Target, bacterioferritin (cytochrome b1) from Cyanophyceae: MMQFNRDKTINFLQQILEFELAGVVRYTTYSLMVNNSEKNEIVDFLREQAEESLFHSQKVGEALVSINGNPQPRITPIAELESYSVKDILNASLAHEKQALGLYEKLLDTLKGSNSDIEKFVTNMIHEEGHHAQELAEMIDGLNSEQ

Starting binder, a 72-residue minibinder: MLSKKEKKAIKEFFEKFSDDEDDKEYRETYAKTIVKILSVFKDFGVDDQEELKSLAKQILEEMKPELKKLKK

The target site combines a nonpolar helical surface (L17, L21, V24, V25, L32, M33), a more polar stretch from R47 to V65, and a loop running from P71 to Y84. The binder meets it with helices 2 and 3. All structures are computational models, and every binding outcome is a prediction drawn from them, not a measurement. Each mutant is made from, and compared with, the best design so far, called the template. Substitutions are always in the binder, and target residues are marked as such.

The first mutant is K36→R + E51→L. K36 forms a salt bridge with target E51 and touches target L54, while binder E51 rests on target P73. The pair is predicted to be tolerated, with no gain over the template. Both new residues keep these contacts, as expected for arginine, which retains the positive charge.

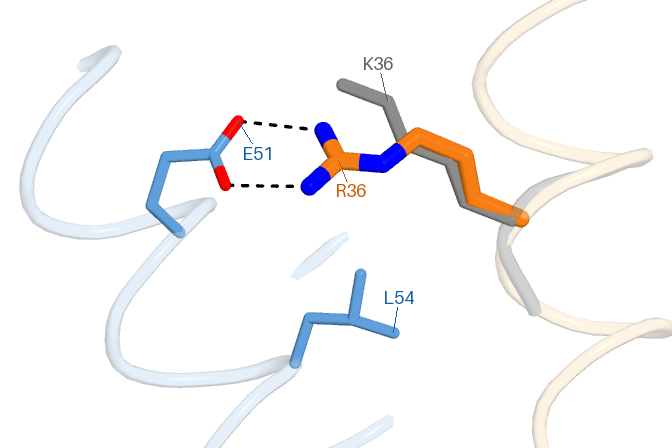
K36→R beside target E51 and L54, with the old side chain gray, the new one orange and target residues blue. Throughout, dashed lines are the polar contacts of just the one model drawn; only those that persist from model to model count as bonds in the text.

In F44→L + E66→N, F44 lies against target Q58, G61 and P71. Binder E66 touches target T29, hydrogen-bonds to target Y84 and sits near the like charge of target E80. This mutant is predicted to be advantageous and becomes the template. L44 trades target Q58 for E62 and V65, and N66 keeps the hydrogen bond and reaches target M33, although Y26 loses a bond to the target L32 backbone. Relief of charge repulsion and a better fit at position 44 are both plausible, but their effects are not separated.

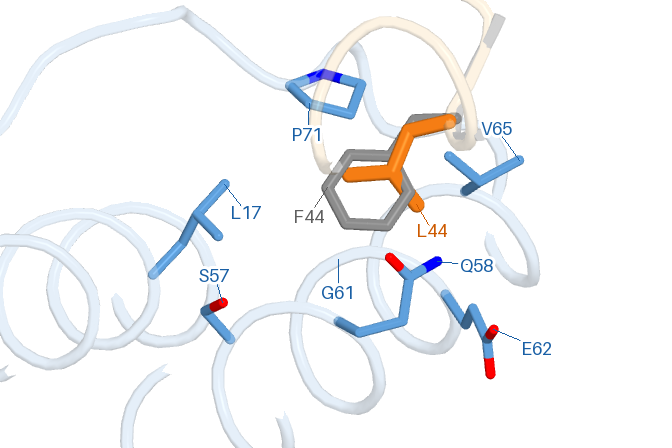
F44→L among target Q58, G61, E62, V65 and P71.

I37→A + L70→P replaces side chains that cover target L21 and V24, and target L32 and M33, respectively. The combination is predicted to be tolerated. A37 only grazes target L21 and P70 leaves the interface, while a new salt bridge from binder E25 to target R47 may compensate.

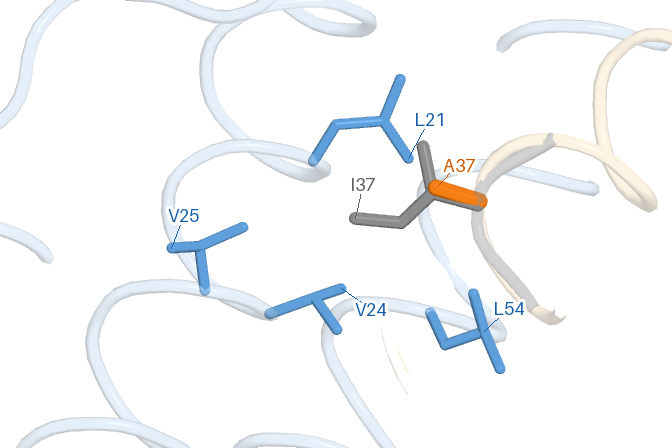
I37→A near target L21 and V24.

L44→F + L55→E + M63→Q alters the residues facing target G61, E62, V65 and P71 (L44), target P73 and R74 (L55), and target V25 (M63). The result is predicted to be severely damaging. Q63 gains a hydrogen bond to target T29, but binder V46 loses target P73 and binder Q58 loses target I75. E55 stays against the loop without forming a salt bridge to target R74. Placing a carboxylate in a nonpolar contact is a likely cost, though the restored phenylalanine and Q63 may contribute.

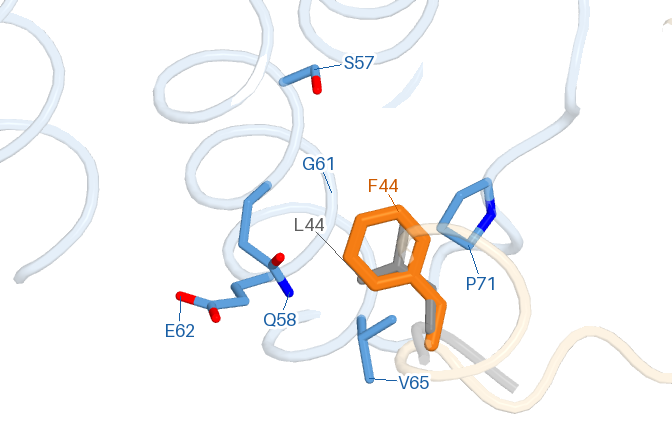
L44→F near target Q58, G61, E62, V65 and P71.

With the template unchanged, I37→L + E51→Q + N66→L probes contacts with target L21 and V24, target P73, and target T29, M33 and Y84, respectively. These substitutions are predicted to be tolerated. L37 and Q51 keep their partners, and L66 touches target T29 and Y84 without the hydrogen bond, suggesting that this bond is dispensable.

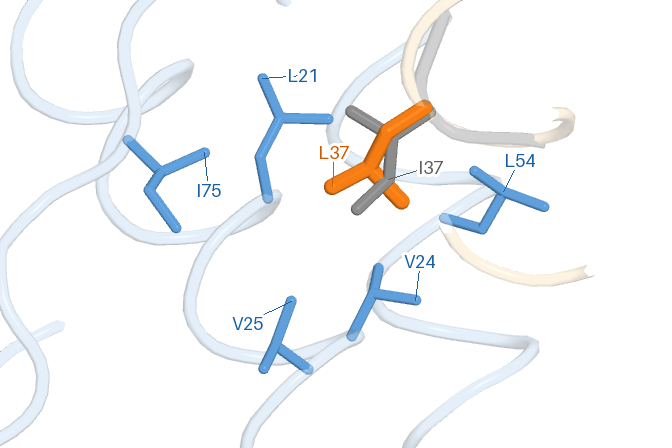
I37→L beside target L21 and V24.

In I10→V + A31→V + E51→Q, only E51 starts with a steady contact, to target P73. Predicted binding is essentially unchanged. Both valines stay clear of the target and Q51 still meets the proline, a contact that appears not to need a charge.

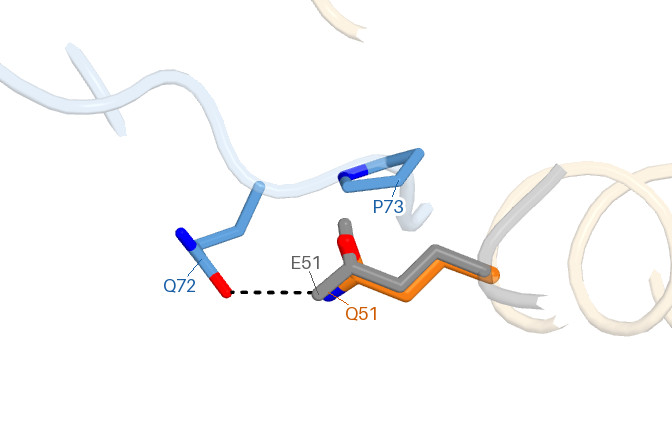
E51→Q next to target Q72 and P73.

Y30→Q + L44→V + Q58→I changes the leucine beside target G61 and two hydrogen-bond partners: Y30 bonds to target T29 and touches target L32, and binder Q58 bonds to the target I75 backbone. The mutant is predicted to be tolerated. Q30 loses its contacts, V44 no longer reaches target V65, and I58 keeps only a nonpolar contact with target I75. New contacts from binder E25 to target L32 and R47 may offset these losses.

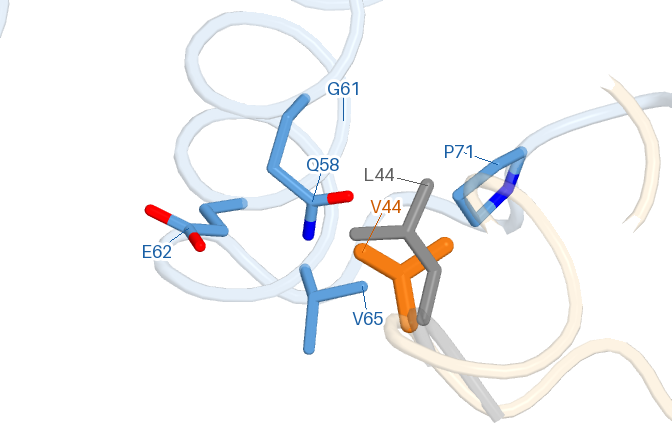
L44→V near target G61, E62, V65 and P71.

The next mutant is F41→Y + D43→N + Q58→M. F41 sits among target L17, L21 and P71 to P73, D43 brushes target Q58, and binder Q58 holds target I75. The prediction is neutral here too. Y41 adds hydrogen bonds to the backbone of target Q72 and R74, N43 remains peripheral, and M58 lies along target R74 and I75. The new bonds may only repay the cost of taking a hydroxyl out of water.

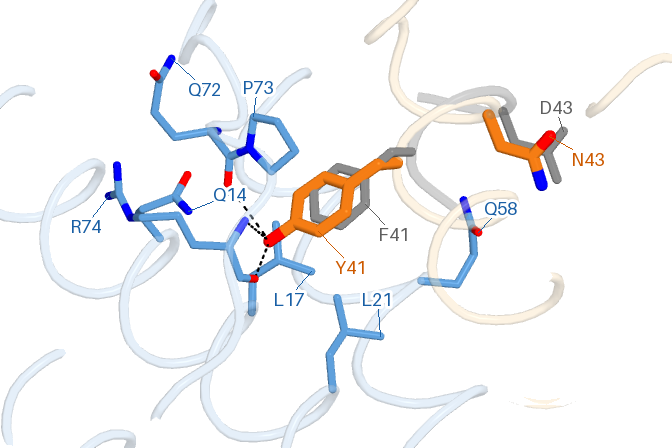
F41→Y and D43→N with target L17, L21, Q58 and Q72 to R74.

In Y26→F + E62→N + P65→A, Y26 touches target L32, binder E62 meets target P77 and bonds to the target I78 backbone, and P65 touches target E80. Together these are predicted to be advantageous, and all are carried into the new template. F26 stays on target L32, whereas N62 and A65 make only faint contacts. Elsewhere, binder E25 pairs with target R47, L52 reaches target P73 and L55 reaches target I75, while M63 and L70 loosen their contacts. Removing an acid near target E80 and a proline from helix 3 may let the binder settle better, but no single substitution can be credited.

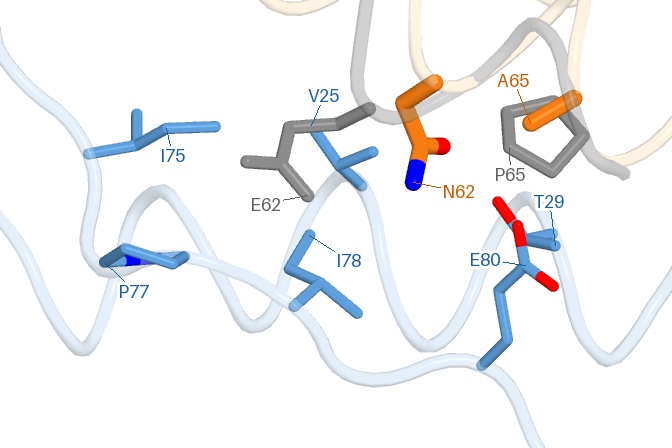
E62→N and P65→A near target P77, I78 and E80.

M63→A + L70→F replaces a methionine that now lacks a steady contact and a leucine that skims target M33. Both together are predicted to be tolerated. A63 makes no contact, and F70 settles against target M33 as N66 loses it, perhaps an even exchange.

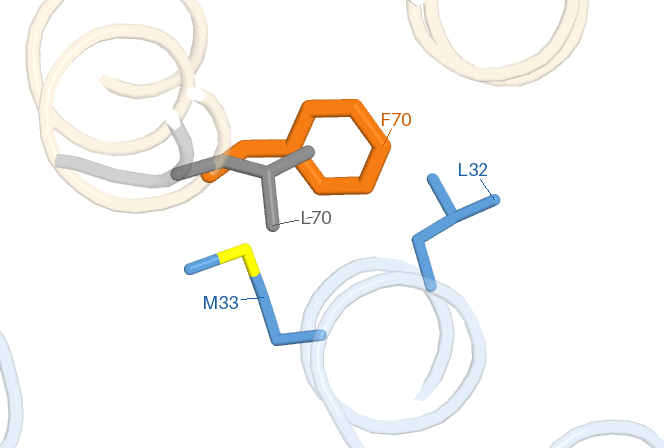
L70→F beside target L32 and M33.

T29→A + E51→L changes the binder residues resting on target L32 and P73, respectively. The modeled outcome matches the template. Both contacts persist, so neither seems to require a polar group.

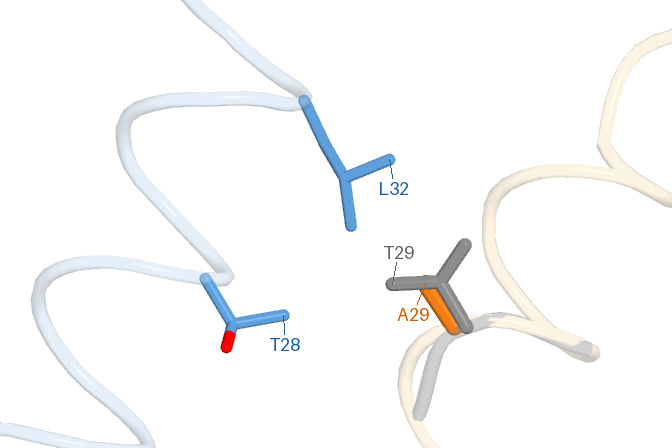
T29→A near target T28 and L32.

In D43→S + M63→A, D43 lightly touches target Q58 and M63 has no steady partner. This pair is predicted to be tolerated. S43 gains a hydrogen bond to target Q58, while N66 loses its bond to target Y84, possibly cancelling any benefit.

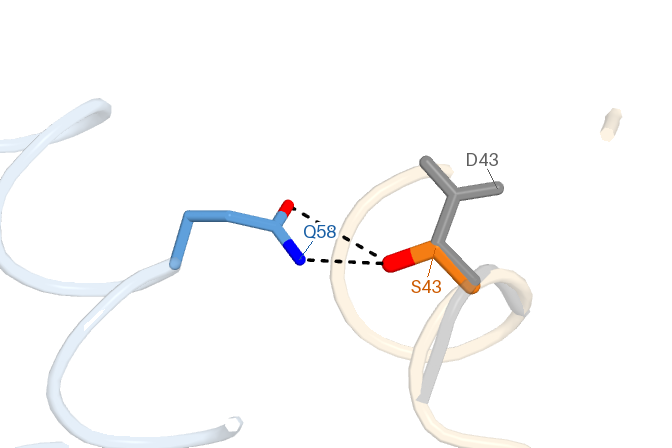
D43→S beside target Q58.

K16→R + E21→S + D43→S combines the same substitution near target Q58 with two at positions outside the interface. No appreciable change is predicted. R16 and S21 stay out of contact, and S43 forms its bond again with no loss elsewhere, suggesting that this peripheral bond is simply worth little.

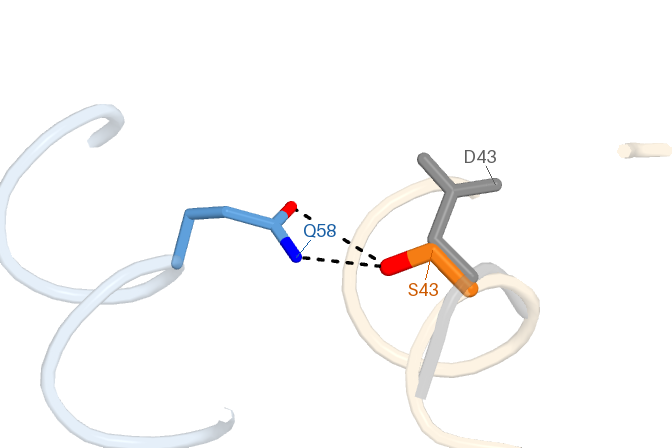
D43→S and target Q58 in the triple mutant.

T29→A + L70→F revisits the contact with target L32 and the faint one with target M33. It is predicted to be tolerated. A29 keeps its partner and F70 engages the methionine, so extra bulk at this edge appears to add little.

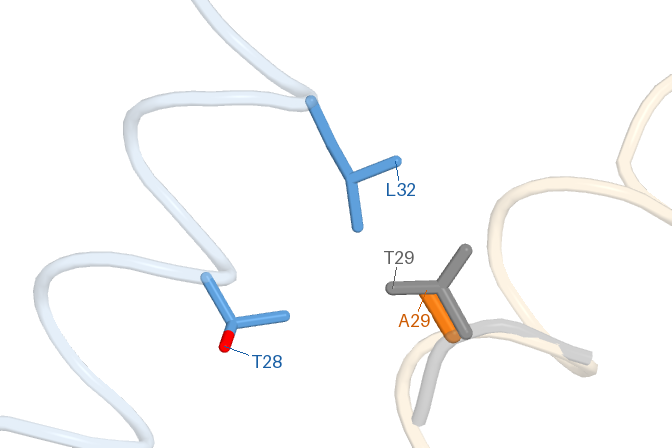
T29→A with target T28 and L32.

In I37→A + L44→V + N62→Q, I37 covers target L21 and V24, L44 spans target G61 to P71, and N62 grazes target V25, T29 and I78. Predicted binding stays level with the template. A37 almost loses contact, V44 retains only target E62 and V65, and Q62 reaches target V25. The contacts do not explain why so much lost packing costs so little.

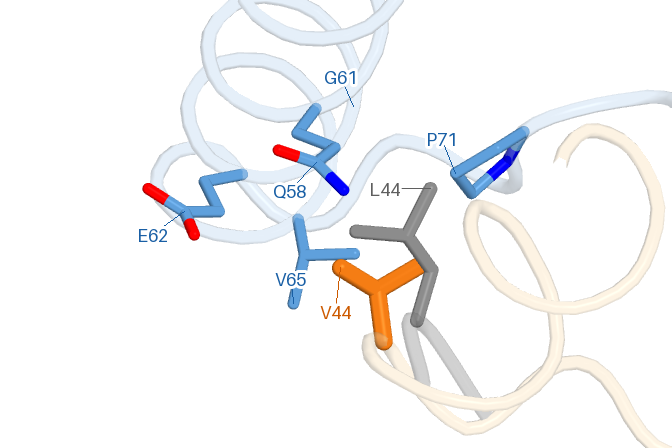
L44→V near target G61, E62, V65 and P71.

T33→V + E51→D + A65→V involves slight contacts with target V24 and T28 (T33) and target E80 (A65), and a firmer one with target P73 (E51). The set is predicted to be tolerated. V33 and V65 sit more closely on target T28 and E80, and D51 keeps target P73, but the added surface is probably too small to matter.

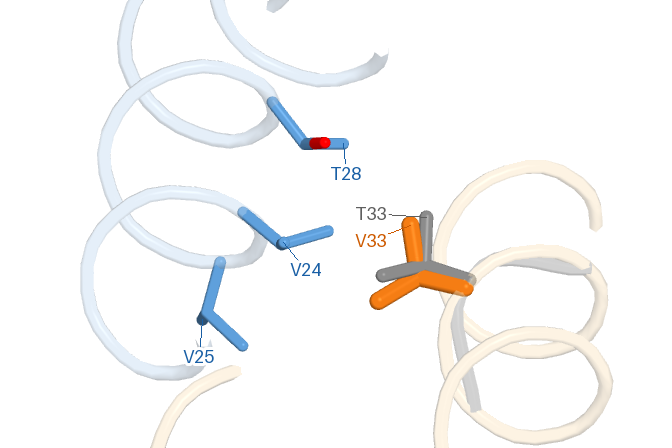
T33→V near target V24, V25 and T28.

T29→A + M63→A shortens a side chain touching target L32 and one with no steady contact. The outcome is predicted to be neutral. A29 retains its contact, A63 has none, and binder Y30 and T33 add contacts with target T29 and T28. Neither longer side chain appears necessary.

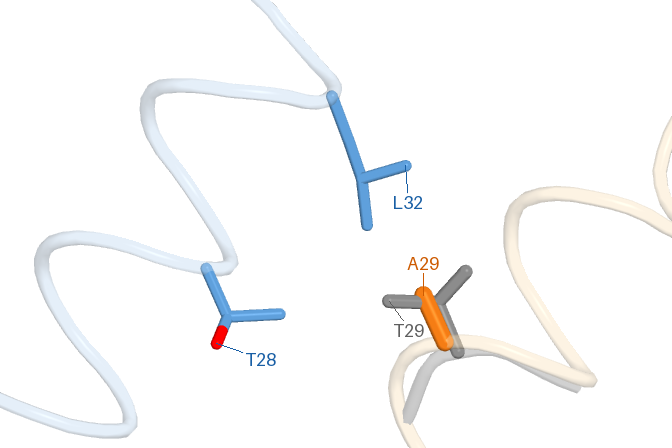
T29→A alongside target T28 and L32.

The best design overall is the last template, which carries Y26→F + F44→L + E62→N + P65→A + E66→N. It is predicted to bind better than the starting binder, and its modeled interface is confident.

Final binder: MLSKKEKKAIKEFFEKFSDDEDDKEFRETYAKTIVKILSVFKDLGVDDQEELKSLAKQILENMKANLKKLKK

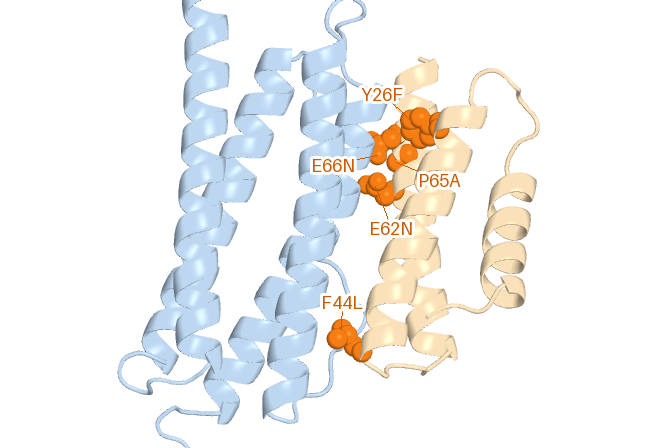
The final complex, with the target pale blue, the binder pale orange and side chains that differ from the start as orange spheres.

The predictions favor a largely nonpolar binder face against this target. An aromatic residue at binder position 41 sits between target L17, L21 and the P71 loop, and an aliphatic one at 44 lies near target G61 and V65. Binder V46, L52 and L55 line the loop from target P71 to I75, I59 meets target V25, and F26 and Y30 cover target L32. Complementary charges flank these contacts: a base at 36 for target E51, K69 for target E80 and E25 for target R47. Several of these positions, including 25, 46, 52, 59 and 69, are never varied, so their roles are inferred from the models alone.

Uncharged residues are favored at binder positions 62 and 66, near the acidic end of the target loop, while positions 29, 37, 43, 51, 58 and 70 accept varied side chains. Extra hydrogen bonds or bulk at the edges bring no predicted gain. The main things to avoid are an acid facing target E80 and, with the caveat that it is tested only alongside other substitutions, a charge in place of L55.